Mutating a minibinder against a type VI secretion Vgr protein

Our target was a bacterial Gp5/type VI secretion system Vgr protein containing an OB-fold domain.

The target sequence: MDELGYVESPGFFGPAEREDAEPPGTRRFYGKYRGSVLNNIDPLGKGRLLVSVPDVLGVLPSTWAMPCVPLAGLQMGFFAVPPPGAGVWVEFEQGSPDSPIWVGFFWGSREEAPATAKLLPPAAPALLIETIGKSRIALSDTPVAPMKGSGVLLQSQSAAITVDTSGVTITAPAINLVGLVNINNGALVVKPA

The starting binder, a minibinder of 63 residues: VLEFTADFQGYRLRLEIEPNDGDDDPPVRLTITVLSGDEAGQRRTMELDSIDEALAIVEAAAR

Computed backbone of the complex, before any changes:
């Protein structure tokens, strides 16, 4: 028996017309809706999220919400997937509740915001990328220890690289330099072993 | 056909994973039915590309 998926296209050039009437829930939902992340482990690895969106989906979970990231392309782009419980802004593709798109995130309380952000004065803007595991990238107009002035900080636990008004500092329990190391334009050169 | 129950946000749910036999449809269908409370009888069906996608929804509902 031939599977005739090709036959269910009944000569209609446009989209096939559905036989059933528009059921309850054909209401369209435009704009942003508040949600919460239920599951961040997309089996297809496409950055999709399962979300709860009470104002649209009631007590039922979503299907997989597609990411809306600042940039995506073949094997490149922004990949950041928040933990379960994170506040998420959800839109629906063409207003359809069956086609959720996550489009941004929010902190529901001061306690949820990154710890570094709460230490900064509000008049000195900063750009922070920070995980709960104590890894962070900070661009700040004020000090963020161990960075001593305006600058850039890369840090994970006790290992840090700072670029600030006092220079570039690398501080870690170990610093491994593998390859040809050239210091002061050849004043000291360390060759690979 | 796989069937699960879960307590989700104070509601008891039935979650059913089955093959989707439609010509152009994704191969897996997941149906969620609310079994309890003032929302009992509410039902949603979704179509998925794999059983792993459906199981991840079941796992999320069971948390």
């Amino acid at each position: 028996m031939d599977e005739l998926g090709y036959v269910e296209s009944p000569g209609f050039f446009g989209p096939a017309e559905r036989e059933d009437a528009e059921p309850p829930g054909t209401r369209r939902f435009y704009g942003k809706y508040r949600g919460s992340v239920l599951n961040n482990i997309d089996p297809l690895g496409k950055g999709r999220l399962l979300v709860s969106v009470p104002d649209v989906l009631g007590v039922l979970p979503s299907t997989w919400a597609m990411p809306c990231v600042p940039l995506a392309g073949l094997q490149m782009g922004f990949f950041a997937v928040p933990p379960p419980g994170a506040g998420v802004w959800v839109e629906f593709e063409q207003g359809s509740p069956d086609s959720p798109i996550w489009v941004g995130f929010f902190w529901g309380s001061r306690e949820e915001a990154p710890a570094t952000a709460k230490l900064l004065p509000p008049a000195a803007p900063a750009l922070l990328i920070e995980t709960i595991g104590k890894s962070r990238i900070a661009l700040s107009d004020t000090p963020v220890a161990p960075m001593k002035g305006s600058g850039v900080l890369l840090q994970s636990q006790s290992a840090a690289i700072t670029v600030d008004t006092s220079g570039v500092t690398i501080t870690a329990p170990a610093i491994n330099l593998v390859g040809l190391v050239n210091i002061n334009n050849g004043a000291l050169v360390v060759k690979p072993a | 056909v796989l069937e699960f129950t879960a307590d989700f946000q104070g509601y008891r749910l039935r979650l059913e994973i089955e093959p989707n036999d439609g010509d152009d449809d994704p191969p897996v269908r997941l149906t969620i039915t609310v079994l309890s409370g003032d929302e009992a009888g509410q039902r949603r069906t979704m179509e998925l590309d794999s059983i792993d996608e459906a199981l991840a929804i079941v796992e999320a509902a069971a948390r």

Every structure here was computed, and every verdict on binding is a prediction drawn from those models rather than a measurement.

The first trial changed the binder's aspartate 23 to glutamine. What this produced, in the prediction, was essentially unaltered binding. The position lay in a loop, and neither side chain kept steady contact with the target, so the charge probably mattered little there. The starting design remained the incumbent, our best so far.

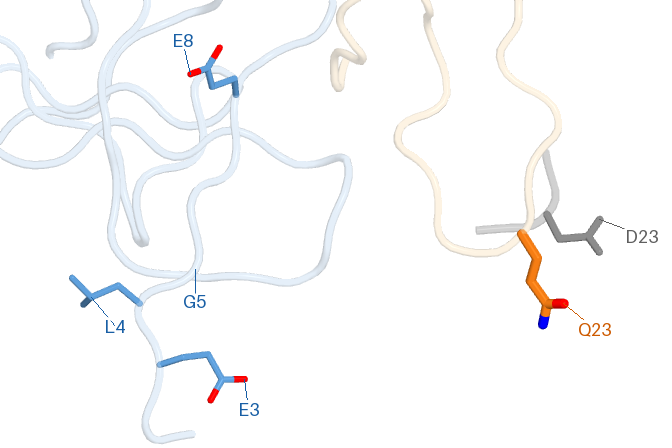
Aspartate 23 to glutamine, with the old side chain in gray, the new one in orange, and target residues Glu3, Leu4, Gly5 and Glu8 in blue. Dashes in these pictures mark polar contacts in a single prediction; some don't hold up in repeat predictions, and the text doesn't count them.

Trial two took glutamate 53 to histidine. Carrying it, the binder was predicted to bind less well than the incumbent. From the binder's helix, Glu53 had formed a salt bridge with the target's Arg48, packed against its Pro43, Leu44 and Trp64, and hydrogen-bonded to Trp64 through the backbone. With histidine, the model could not place the binder reliably. A mostly neutral ring was presumably a poor substitute for a flexible acid, and we kept glutamate.

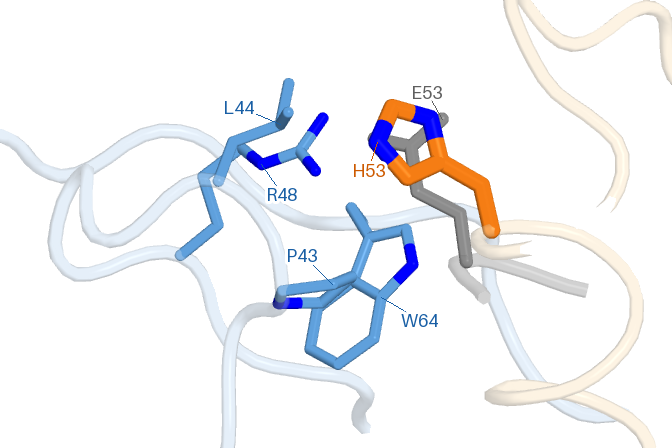
Glutamate 53 to histidine, shown with the target's Pro43, Leu44, Arg48 and Trp64.

In trial three, glutamate 53 went to arginine. The computed outlook for binding was negative. Again no trustworthy pose emerged. Glu53 had sat near a like charge, the target's Asp42, but reversing it would put a positive group beside the target's Arg48, plausibly turning an attraction into a repulsion. The incumbent stayed.

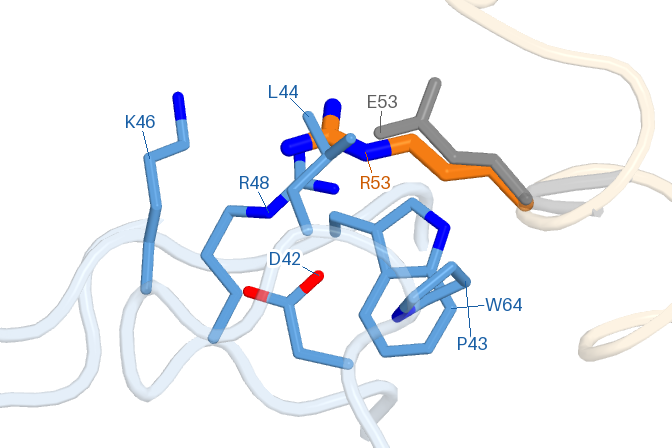
Glutamate 53 to arginine, overlaid on the earlier design's pose, with the target's Asp42, Pro43, Leu44, Lys46, Arg48 and Trp64.

Trial four changed methionine 46 to tyrosine, which was predicted to benefit binding. On the binder's fourth strand, methionine had rested against the target's Thr63 alone. Tyrosine kept that contact, packed against Ser62 as well, and hydrogen-bonded to the backbone of Pro61. A broad ring with a polar tip seemed to suit this loop, even though the binder's Phe8 lost the target's Pro61 and its Gln9 lost a hydrogen bond to the target's Ser52. This became the incumbent.

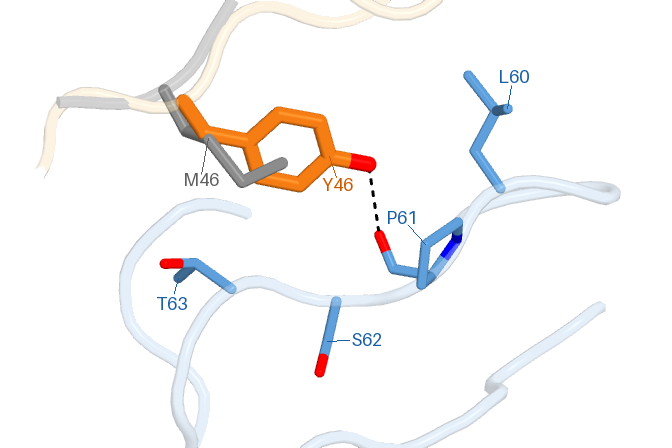
Methionine 46 to tyrosine, beside the target's Leu60, Pro61, Ser62 and Thr63.

Trial five, further along that strand, took leucine 48 to isoleucine. What came of it was weaker predicted binding. Leucine had grazed the target's Thr63 and Trp64, while isoleucine brushed only Thr63. Such faint contacts hardly explain the result, though branching closer to the backbone may have disturbed the local packing. Leucine stayed.

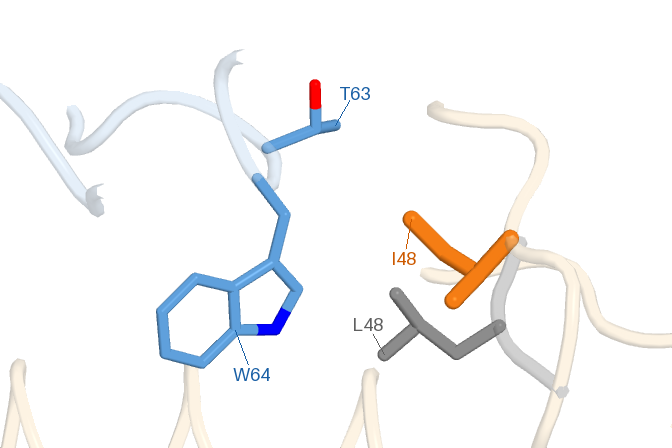
Leucine 48 to isoleucine, near the target's Thr63 and Trp64.

Trial six combined glutamine 42 to arginine with serine 50 to isoleucine. With both, the binder was greatly improved in predicted binding. On the fourth strand, Gln42 had hydrogen-bonded to the backbone of the target's Leu57 and packed against Leu60. Arginine gave up that bond but lay along Leu57, Gly58 and Leu60. In a binder loop, Ser50 had made no lasting contact, whereas isoleucine reached the target's Leu44, one greasy side chain meeting another. The binder's Glu39 also gained packing against the target's Gly58 and a hydrogen bond to the backbone of Val59. We could not divide the credit between the mutations, and both went into the new incumbent.

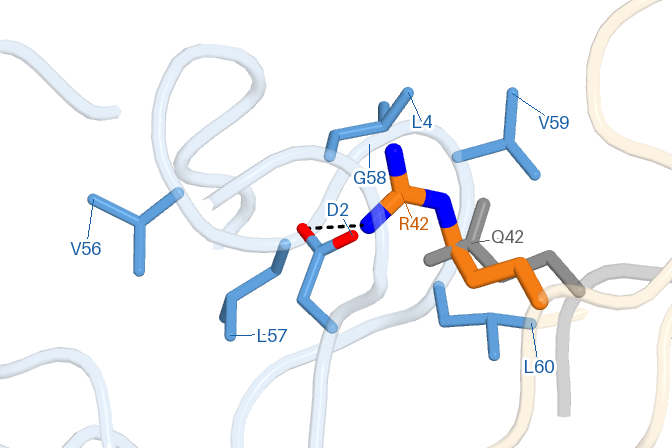
Glutamine 42 to arginine, with target residues including Val56, Leu57, Gly58, Val59 and Leu60.

Trial seven paired glutamate 53 to aspartate with isoleucine 57 to valine. Here the modelled outlook was strongly negative. Each helix side chain was a carbon smaller. Asp53 kept the salt bridge to the target's Arg48 and the contacts with Trp64, but lost Pro43 and Leu44 and sat close to the negative Asp42. Val57 still touched the target's Leu50, as isoleucine had. Either mutation could have been responsible, but keeping the salt bridge was evidently not enough. Neither was retained.

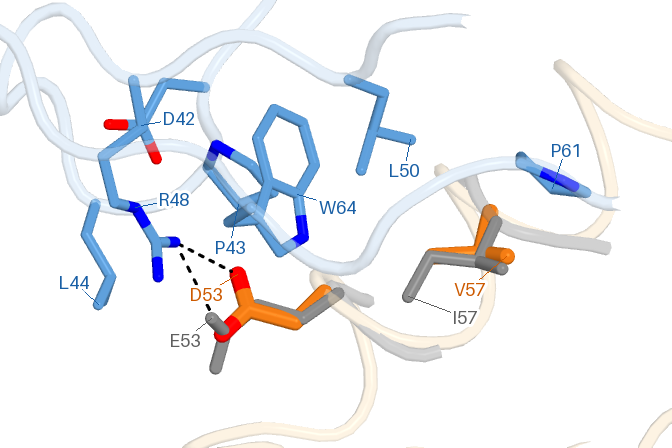
Glutamate 53 to aspartate and isoleucine 57 to valine, with target residues including Asp42, Pro43, Leu44, Arg48, Leu50 and Trp64.

Trial eight brought isoleucine 50 to phenylalanine and arginine 63 to tyrosine. Together they were predicted to be about neutral for binding. Phe50 leaned on the target's Leu44 as isoleucine had, suggesting that either hydrophobic shape could serve. At the binder's tail, tyrosine traded a hydrogen bond to the backbone of the target's Leu38 for a glancing touch, and the binder's Glu53 slipped off the target's Pro43. The incumbent was unchanged.

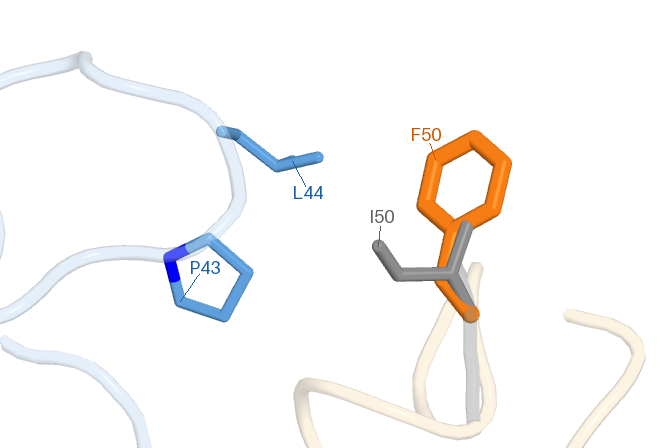
Isoleucine 50 to phenylalanine, next to the target's Pro43 and Leu44.

Trial nine changed glutamate 39 to phenylalanine and glutamate 53 to glutamine. What the pair produced was far weaker computed binding. The model found no dependable pose, so we could reason only from the old contacts. A phenylalanine side chain cannot make hydrogen bonds, and the binder's Glu39 had been bonded to the backbone of the target's Val59. Glutamine has glutamate's length but no charge to offer the target's Arg48. Either could have mattered, and we discarded both.

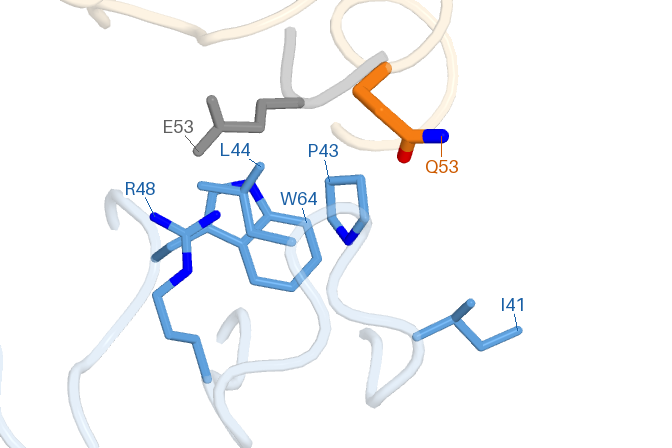
Glutamate 53 to glutamine, with the target's Ile41, Pro43, Leu44, Arg48 and Trp64.

In trial ten, alanine 61 went to leucine. Carrying it, the binder was expected to bind better than the incumbent. Both residues, near the end of the helix, touched the target's Pro61, and the larger one probably filled that space more fully. Nearby, the binder's Phe8 picked up the target's Leu38, its Ile32 picked up Pro61, and its Ala56 gained a backbone hydrogen bond to Asn39. Binder Arg42, meanwhile, let go of the target's Leu57 and Gly58. Leucine was carried forward.

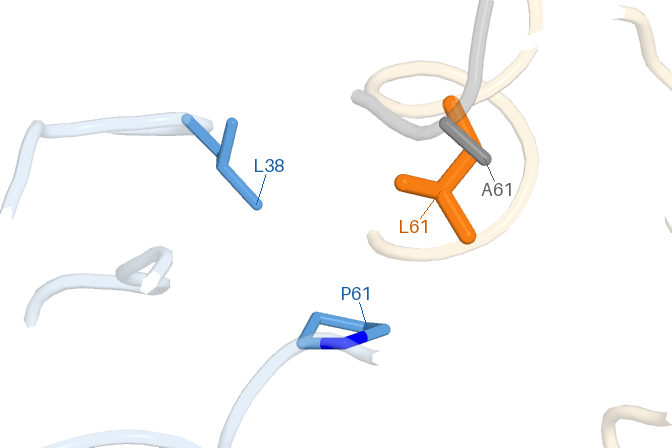
Alanine 61 to leucine, with the target's Leu38 and Pro61.

Trial eleven took aspartate 49 to glutamate. The predicted outlook was neutral. The longer loop residue settled against the target's Leu44, which aspartate had only skimmed, but that extra contact apparently counted for little. We kept aspartate.

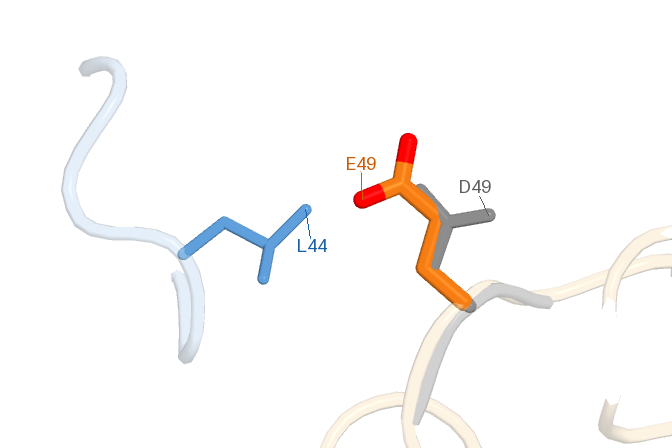
Aspartate 49 to glutamate, beside the target's Leu44.

Trial twelve joined arginine 44 to phenylalanine with glutamate 53 to glutamine. This was predicted to be very detrimental to binding. From the fourth strand, Arg44 had packed against the target's Leu60, hydrogen-bonded to the backbone of Pro97 and formed a salt bridge with Asp98. The pair thus removed the binder's charged partners for both Asp98 and Arg48, and the model could not settle on a pose. Glutamine 53 was never tested alone, so its share remained uncertain. The incumbent stood.

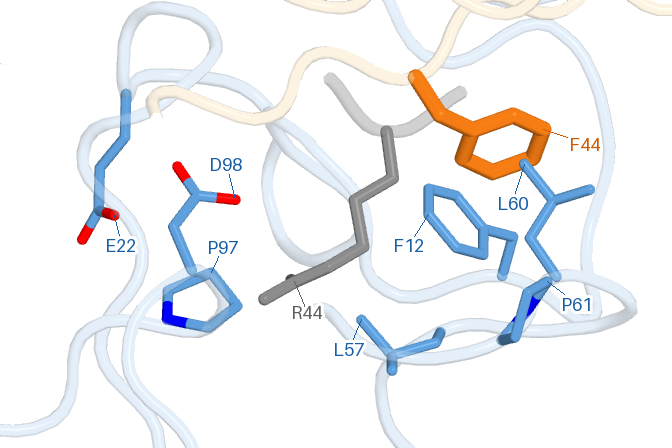
Arginine 44 to phenylalanine, with target residues including Leu57, Leu60, Pro61, Pro97 and Asp98.

Trial thirteen changed tyrosine 11 to phenylalanine. What resulted was much the same predicted binding. From the second strand, either ring packed against the target's Val59, which the binder's Val34 now touched too. The hydroxyl seemed dispensable, but removing it brought no clear gain, so tyrosine stayed.

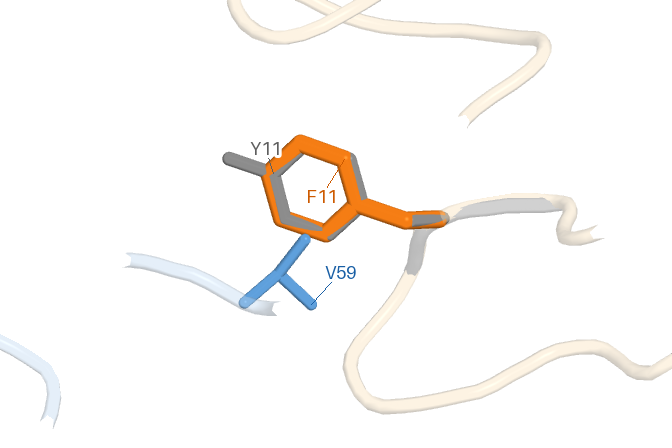
Tyrosine 11 to phenylalanine, against the target's Val59.

Trial fourteen combined glutamate 53 to serine with alanine 56 to glutamine. With these, the binder was impaired in modelled binding. Ser53 held on to the target's Trp64, but offered Arg48 a hydrogen bond in place of the salt bridge and lost Pro43 and Leu44. Gln56, a helical turn away, kept alanine's contacts, added another hydrogen bond to the target's Asn39, and reached Ile41 and Pro43. The binder's Asp49 took over the salt bridge to Arg48, while its Glu39 lost the target's Gly58 and the bond to Val59. The new contacts apparently did not repay the losses, and neither mutation was kept.

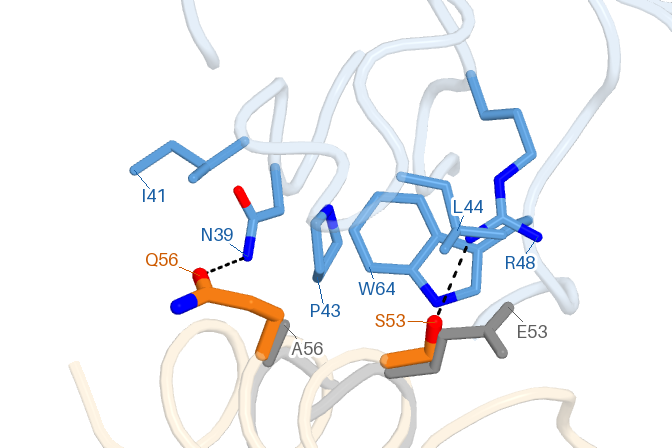
Glutamate 53 to serine and alanine 56 to glutamine, with the target's Asn39, Ile41, Pro43, Leu44, Arg48 and Trp64.

Trial fifteen took tyrosine 46 to arginine. The computed outlook was sharply negative. Arginine still touched the target's Thr63 and gained a salt bridge to Asp98, but gave up the packing against Pro61 and Ser62 and the hydrogen bond to Pro61's backbone. The binder's Phe8 and Glu39 also came away from the target's Val59. As the comparison with methionine had suggested, the ring's fit along this loop appeared to matter, and a new charge pair did not replace it. Tyrosine stayed.

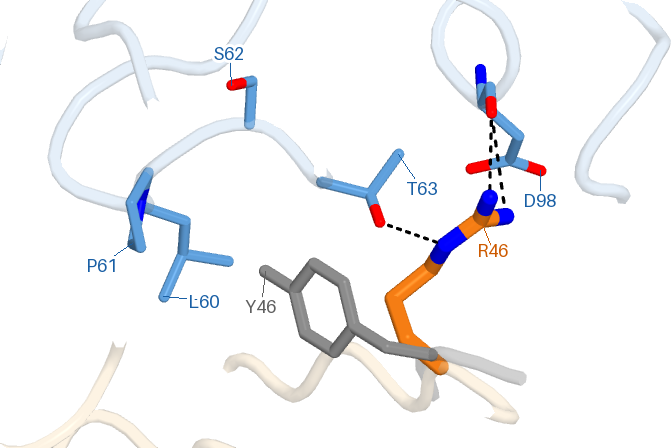
Tyrosine 46 to arginine, with the target's Leu60, Pro61, Ser62, Thr63 and Asp98.

The best design was therefore the one from trial ten, carrying Arg42, Tyr46, Ile50 and Leu61. It had a confidently modelled interface and was predicted to bind far better than the starting design.

Its sequence: VLEFTADFQGYRLRLEIEPNDGDDDPPVRLTITVLSGDEAGRRRTYELDIIDEALAIVEALAR

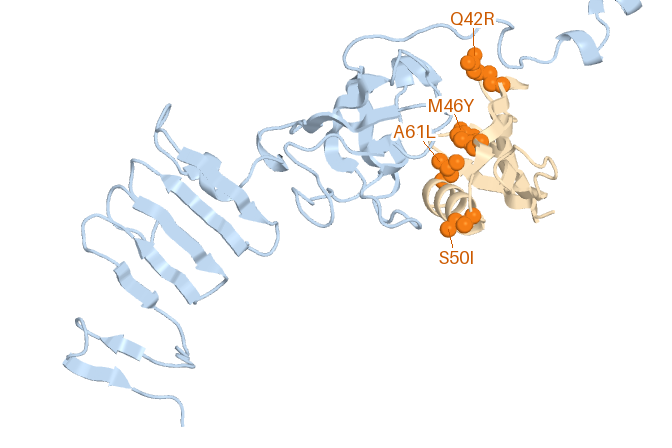
The final complex, with the target in pale blue, the binder in pale orange, and the side chains that differ from the start as orange spheres.

So what did this target want? The predictions favored hydrophobic cover for its loop from Val59 to Pro61, supplied by the binder's Phe8, Tyr11, Ile32, Val34 and Leu61, with tyrosine at binder position 46 lying along Pro61 to Thr63 and bonding to the backbone. They favored glutamate at binder position 53, which both paired with the target's Arg48 and packed against Pro43, Leu44 and Trp64. A hydrophobic residue at binder position 50 and arginine at 42 were favored together, though Arg42 was not among the final design's main contacts. The binder's Glu39, Arg44 and Ile57 looked worth keeping, with the caution that each was only replaced alongside Glu53.

The models argued against arginine at binder position 46, isoleucine at 48, and every design that replaced Glu53. They also warned against judging by a salt bridge alone, since designs that kept or gained one still lost predicted binding when the packing around it fell away.